The target is a lipid-binding hydrolase from Sphingobacterium, possibly a single domain of it.

Target sequence: MAVGFYSCKKDEVGGTATRDTAGEWYVIADAVKADGSLVTKDVRKLGHFKIGTYNTVQNTSDKMWVDDYNNFWKFKGKVDLDLANMSFSGKNIQNASTRGDAKITFDITNGKVLKGVGRYPNGTVADSIVFEVKFSNDNPVGYDHYRISGVRYSGLEDND

Starting minibinder sequence: MSDPERFEALLRPFSNEELEAAAVIAKVQIEWYEAKPKKSNSIKRKIEMYKAMVAIVEAILAQR

Predicted complex (target, then binder):
Amino acid sequence: MAVGFYSCKKDEVGGTATRDTAGEWYVIADAVKADGSLVTKDVRKLGHFKIGTYNTVQNTSDKMWVDDYNNFWKFKGKVDLDLANMSFSGKNIQNASTRGDAKITFDITNGKVLKGVGRYPNGTVADSIVFEVKFSNDNPVGYDHYRISGVRYSGLEDND
Amino acid sequence: MSDPERFEALLRPFSNEELEAAAVIAKVQIEWYEAKPKKSNSIKRKIEMYKAMVAIVEAILAQR
């Protein structure tokens, strides 16, 4: 019986760096309408901030932590991960941040990691991340939720 | 980087959802760099590159 291993000759996105949805990311938060259309760029004038995505203790391929490092809403939670497609989401995620409000929940939708869709300020290739997030304790006026997007953190990003 | 053929090769295998996500990411980057008060040639090239990426995403989606 021949068992075919593909070391991903053409499946580069799924077989190498893209198997690694974990990392640190330098992102901006935008406020958006329910349909995703932009309302306010760079909310609170935070500029770029670092967030993290990392494996659970169980190190399974179907779960991943998303953690804003208390730089935005002080949230941390586990999302459902589709590692083959590098997509992630979760509903009613209980906030696990020790510095945030432990009573809130949040939804993460349309999460994606994209290999090579980005550039650092010096022009080198970067992976990118995007997701939408809605918090149970938000009281939005004129917007619905947030979109978080940016590039993998490497120390080469603009530090404004 | 400003080579449309290289971007087309990168983006062509993407699903429609991945293409839409790439366009969102590129548009956020364009807006960030266009808002800078002084634009070096490197910043101008990044703006042009992300605009090309958006155009290629849109062209691929239009063919599907």
């Amino acid at each position: 019986m021949a068992v075919g291993f593909y070391s991903c000759k053409k499946d580069e996105v799924g077989g190498t760096a893209t198997r690694d949805t974990a990392g640190e990311w330098y992102v901006i938060a935008d406020a958006v309408k329910a349909d995703g259309s932009l309302v306010t760029k760079d909310v609170r004038k935070l500029g770029h901030f670092k967030i993290g995505t990392y494996n659970t203790v169980q190190n399974t391929s179907d779960k991943m932590w998303v953690d804003d490092y208390n730089n935005f809403w002080k949230f941390k939670g586990k999302v459902d991960l589709d590692l083959a497609n590098m997509s992630f989401s979760g509903k009613n995620i209980q906030n696990a941040s020790t510095r945030g409000d432990a009573k809130i929940t949040f939804d993460i939708t349309n999460g994606k990691v994209l290999k090579g869709v980005g550039r650092y300020p010096n022009g080198t290739v970067a992976d990118s991340i995007v997701f939408e997030v809605k918090f149970s304790n938000d009281n939005p006026v004129g917007y619905d939720h947030y979109r978080i997007s940016g590039v993998r953190y490497s120390g080469l990003e603009d530090n404004d | 980087m400003s080579d449309p053929e290289r971007f087309e090769a990168l983006l062509r295998p993407f699903s429609n959802e991945e293409l839409e996500a790439a366009a969102v990411i590129a548009k956020v980057q364009i807006e960030w760099y266009e808002a800078k008060p002084k634009k070096s040639n490197s910043i101008k090239r990044k703006i042009e590159m992300y605009k090309a990426m958006v155009a290629i995403v849109e062209a691929i989606l239009a063919q599907r």

All structures and outcomes here are computed, with each effect judged from how a structure prediction model rates the interface and nothing measured in a laboratory.

The first candidate changes I to K at position 25 of the starting binder, which serves as the template, and ranks far worse. In the template, I25 on helix 2 rests against target strand residues S128 and V130, whereas with lysine the binder cannot be placed reliably. The likely cost is burying a charge on a patch suited to a nonpolar side chain.

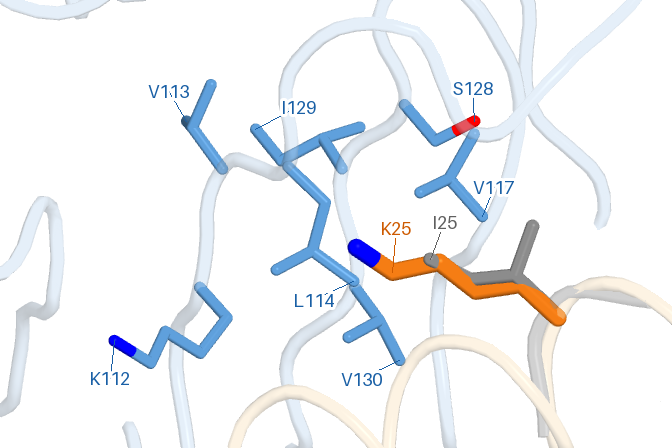
I to K at position 25, overlaid on the template's pose near target L114, S128 and V130, with the old side chain gray, the new one orange and target residues blue. Dashes in these pictures mark polar contacts in a single prediction; a bond that most other predictions lack is treated as absent in the text.

Changing V to D at position 24 is predicted to diminish binding sharply. The binder's V24, also on helix 2, lies against target R147. Aspartate might be expected to pair with that arginine, but no dependable complex emerges, which suggests that the useful contact here is a nonpolar one with the arginine's stem.

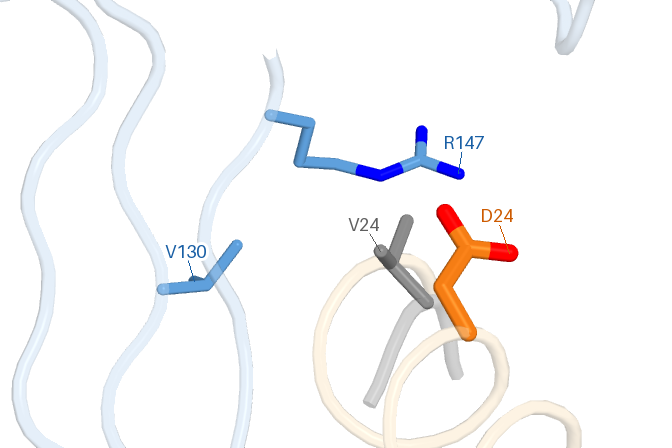
V to D at position 24, with target V130 and R147.

The next candidate combines E to Y at position 18, A to Q at position 22 and A to R at position 35, and is strongly disfavored by the calculation. In the template, E18 touches target K112 and L114 and forms a salt bridge with the lysine, A22 sits against target V117, and A35 has no consistent partner. The candidate's placement is uncertain. Loss of the salt bridge and crowding near V117 are both plausible causes, but the changes cannot be separated.

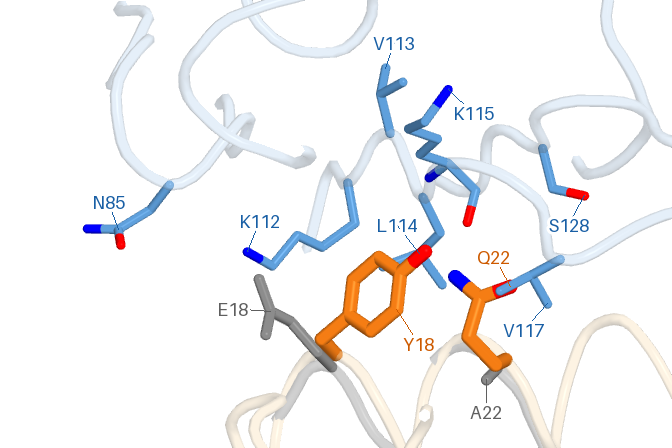
E to Y at position 18 and A to Q at position 22, overlaid on the template's pose near target K112, L114 and V117.

With W to K at position 32, the modelled interface deteriorates severely. The binder's tryptophan spreads from helix 2 across target I28, G47, H48 and D160, while the lysine variant finds no convincing docked position. A thin, flexible, charged chain probably cannot replace the broad face of an aromatic ring.

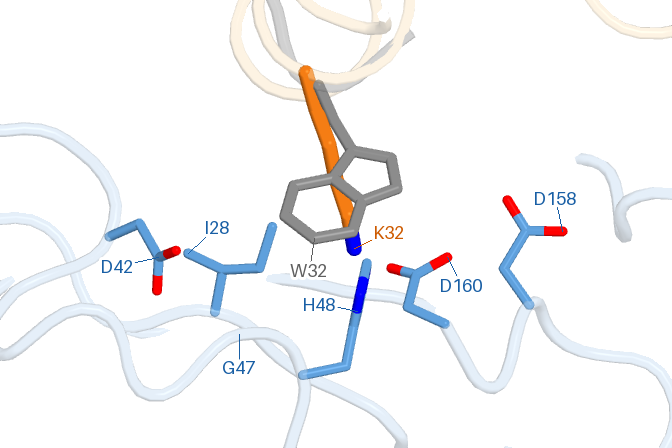
W to K at position 32, overlaid on the template's pose near target I28, G47, H48 and D160.

A candidate with L to Q at position 10 is inferior by the score. The template's L10 on helix 1 covers target loop residue G116, which glutamine only grazes. Binder D3 gains a salt bridge with target R119, but binder A22 and M49 lose their contacts with target V117 and R119, respectively. The polar replacement appears to loosen the fit along this stretch.

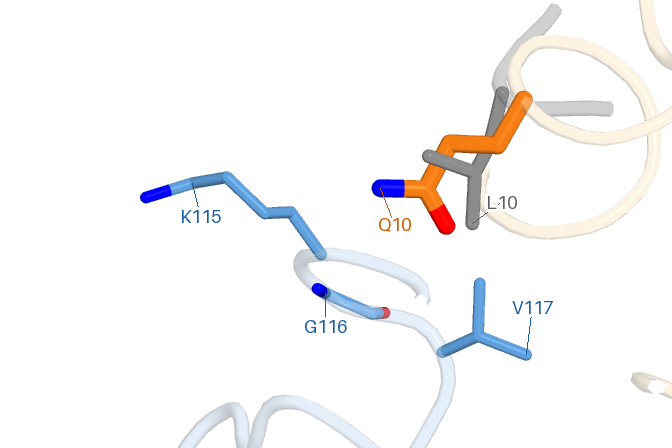
L to Q at position 10, with target K115, G116 and V117.

Changing Y to R at position 50 ranks far worse. On binder helix 3, Y50 lies over target G118 and hydrogen bonds to the backbone of target R119. With arginine, the prediction settles on no trustworthy arrangement. Glycine leaves the backbone accessible to a flat ring, and arginine presumably gives up that fit while bringing a positive charge close to R119.

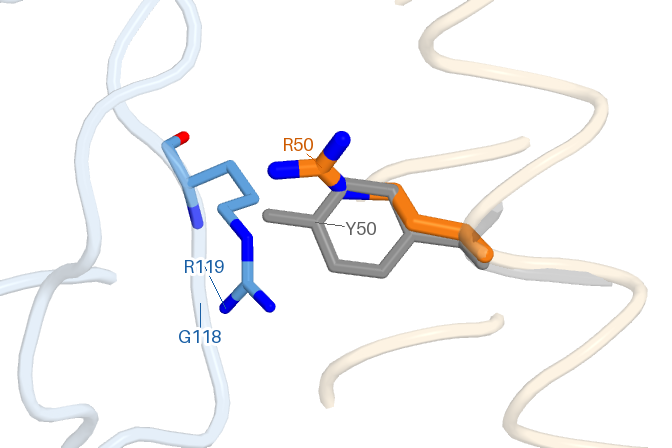
Y to R at position 50, overlaid on the template's pose near target G118 and R119.

The change of L to W at position 10 is disfavored by the calculation. Leucine's contact with target G116 gives way to an uncertain placement of the whole binder. Together with the glutamine result, this suggests that the position needs a side chain that is both nonpolar and moderate in size.

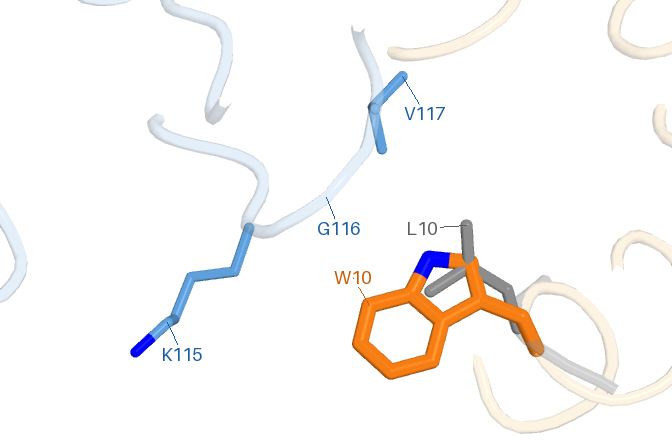
L to W at position 10, with target K115, G116 and V117.

Changing Q to E at position 29 is predicted to boost binding greatly. The glutamine on helix 2 only brushes target G150, whereas glutamate hydrogen bonds to target H48. Elsewhere, binder D3 gains a salt bridge with target R119. The two side chains are almost the same size, so the benefit probably comes from the charged carboxylate, a stronger hydrogen bond acceptor for histidine. This candidate becomes the template.

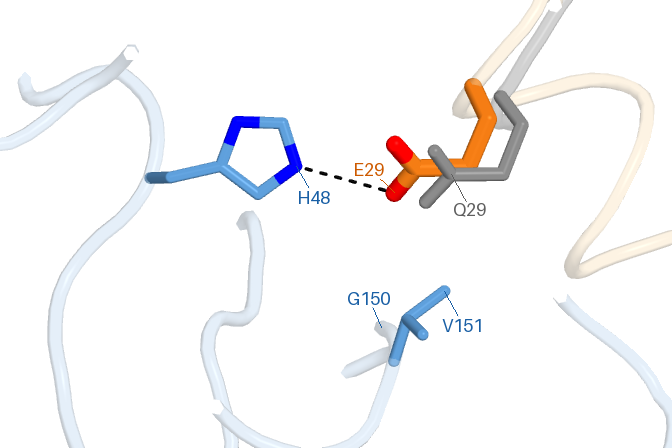
Q to E at position 29, with target H48, G150 and V151.

When I to E at position 25, W to L at position 32 and M to D at position 49 are made together, the modelled interface deteriorates drastically. In the template, I25 meets target S128 and V130, M49 meets target R119, and W32 covers target I28, G47 and H48, hydrogen bonding to the histidine. The candidate has no reliable pose. It puts charges at nonpolar contacts and removes a large ring, and any of these changes could be responsible.

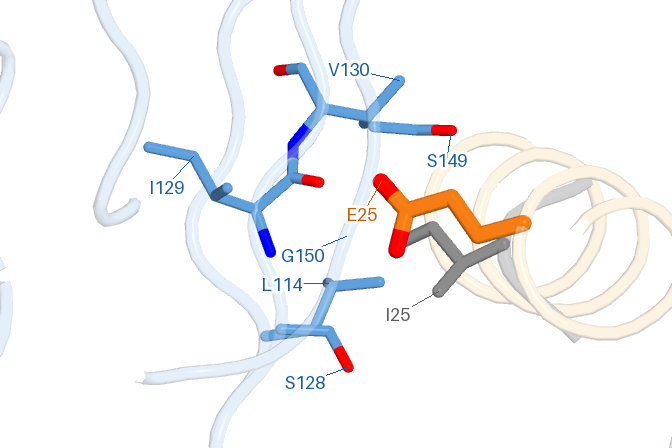
I to E at position 25, overlaid on the template's pose near target S128, V130 and G150.

The candidate carrying R to L at position 12 ranks worse. Neither side chain at this helix 1 position touches the target consistently, although the salt bridge from binder D3 to target R119 disappears. The effect may be indirect, as local contacts do not explain it.

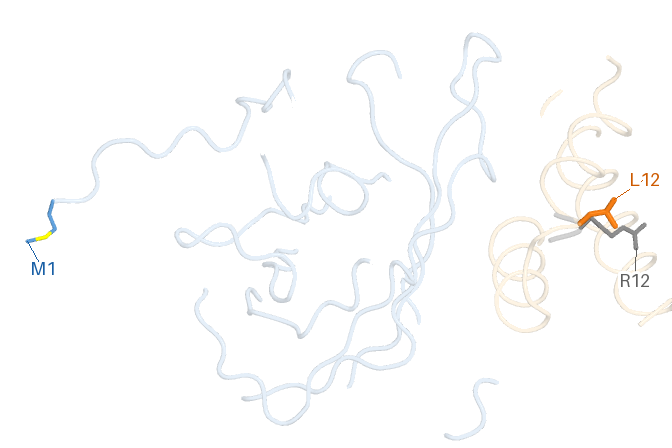
R to L at position 12, with target M1.

With P to S at position 13, the design is markedly inferior by the score. This residue, in the loop after helix 1, has no steady partner before or after, yet the binder shifts on the target. Binder E31 gains a backbone hydrogen bond to target K41, and W32 reaches target D42. Meanwhile, binder D3 loses its salt bridge with target R119, and A22 leaves target V117. Binder R6 also moves away from the like charge of R119, evidently without compensating. Proline's rigidity may help hold the helices in register with the target.

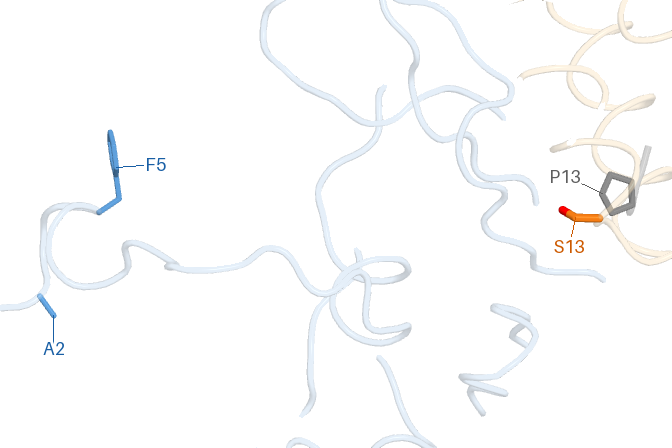
P to S at position 13, with target A2 and F5.

Changing K to L at position 46 is favored by the calculation. In the template, this helix 3 lysine touches target P121 and forms a salt bridge with target E157. Leucine gives up the bridge but nestles against target R119, Y120 and P121. Binder I43 also gains contact with P121, and binder Y50 with R119. Broader nonpolar packing seems to be worth more here than the charge pair, and L46 joins E29 in the template.

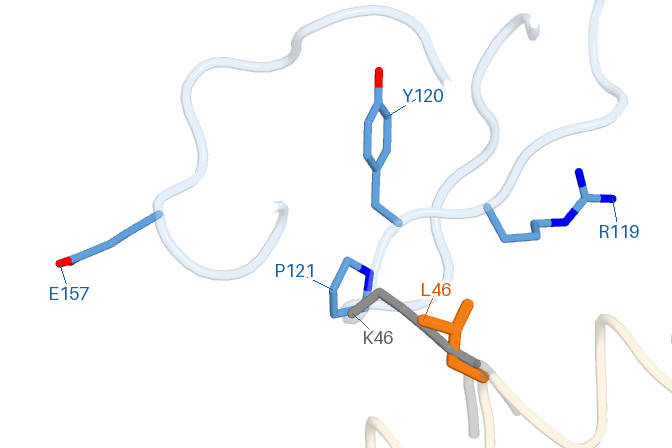
K to L at position 46, with target R119, Y120, P121 and E157.

A candidate with A to M at position 21, I to A at position 25 and L to E at position 46 is predicted to diminish binding substantially. The template's A21 lightly touches target L114 and V130, I25 rests on target S128 and V130, and L46 lies along target R119 to P121. After the changes, no credible complex is modelled. Crowding at 21, a cavity at 25 and a charge at 46 could each contribute.

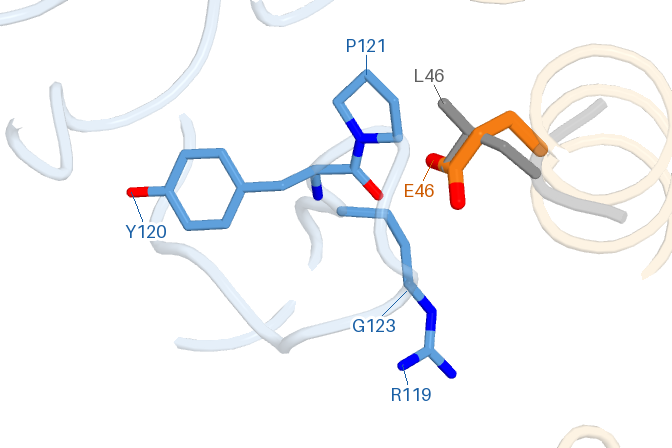
L to E at position 46, with target R119, Y120 and P121.

The combination of S to G at position 42, L to Y at position 46 and M to V at position 53, all on helix 3, ranks much worse. Position 42 stays in marginal contact with target P121, tyrosine keeps only target Y120 among leucine's partners, and valine scarcely reaches target V117, where methionine rests in the template. Binder D3 and F14 gain packing against target R119 and L114, respectively, and R6 hydrogen bonds to the backbone of target G116. However, binder F7 leaves R119, I43 leaves P121, and Y50 loses its hydrogen bond to the R119 backbone. Helix 3 appears less well seated, though no single change can be blamed.

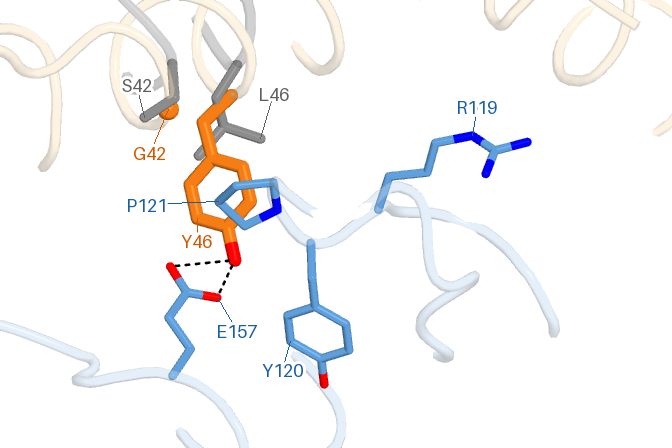
L to Y at position 46 and S to G at position 42, with target R119, Y120 and P121.

Making E to D at position 18, I to V at position 25 and W to Y at position 32 leaves the ranking essentially unchanged. Aspartate keeps the salt bridge with target K112 and the contact with L114. Valine still meets target S128 and V130 and adds G150. Tyrosine retains target I28 and H48 but not G47, and binder Y33 now touches H48 as well. Each change preserves the side chain's chemical class, which probably explains why the set is tolerated. The template stays as it is.

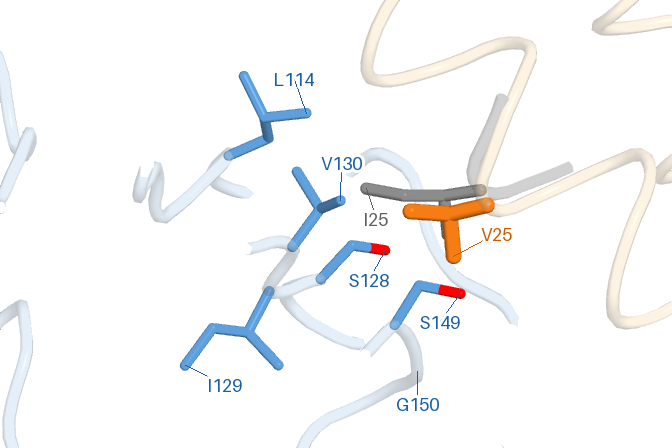
I to V at position 25, with target S128, V130 and G150.

With L to V at position 11, V to I at position 24 and E to D at position 31, the modelled interface improves. Position 11 on helix 1 goes from having no regular partner to skimming target V117, and I24 maintains the contact with target R147. On helix 2, E31 only grazes target L38 and K41, while the shorter D31 lies against K41 and forms a salt bridge with it. Binder F7 moves from target R119 to V117, and binder M53 does the reverse. The new salt bridge is a plausible contributor, but no change is tested alone. All three are kept.

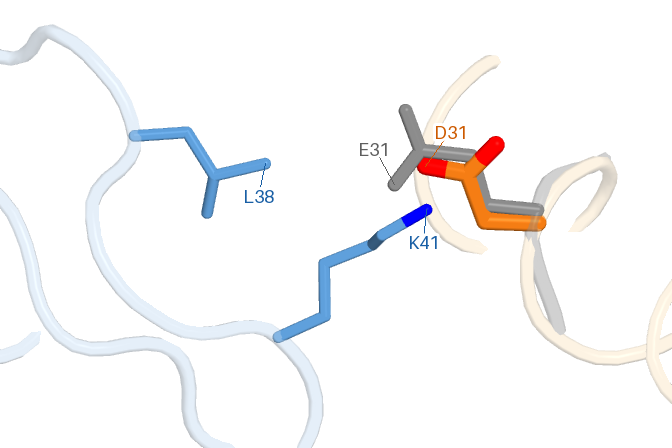
E to D at position 31, with target L38 and K41.

This candidate is the best overall and ranks far better than the starting binder, from which it differs by V11, I24, E29, D31 and L46. Its interface is predicted with confidence.

Final sequence: MSDPERFEALVRPFSNEELEAAAIIAKVEIDWYEAKPKKSNSIKRLIEMYKAMVAIVEAILAQR

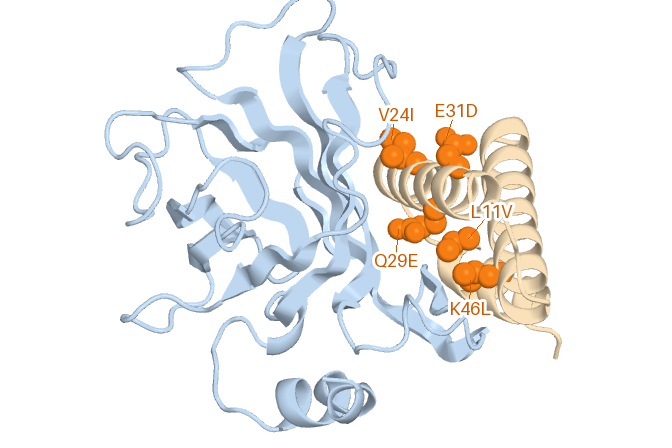
The whole final complex, with the target pale blue, the binder pale orange and the side chains that differ from the start as orange spheres.

Against this target, the predictions favor a nonpolar face on binder helix 2 supported by well-placed acidic residues. That means branched nonpolar side chains at 24, against target R147, and at 25, against target S128 and V130, with an aromatic ring at 32 over target I28 and H48. Glutamate at 29, hydrogen bonding to H48, gives the largest predicted gain. Acids at 18 and 31 pair with target K112 and K41, and alanine at 22 fits against target V117, although these positions are varied only in combinations. Along the target stretch from G116 to P121, the calculation prefers leucine at binder positions 10 and 46 and tyrosine at 50, and the best design retains methionines at 49 and 53.

The predictions disfavor charge at the binder's packing positions, even beside an oppositely charged target residue, as well as a polar or oversized side chain at 10. They also favor keeping binder R12 and P13, which matter to the modelled interface despite making no steady contact with the target.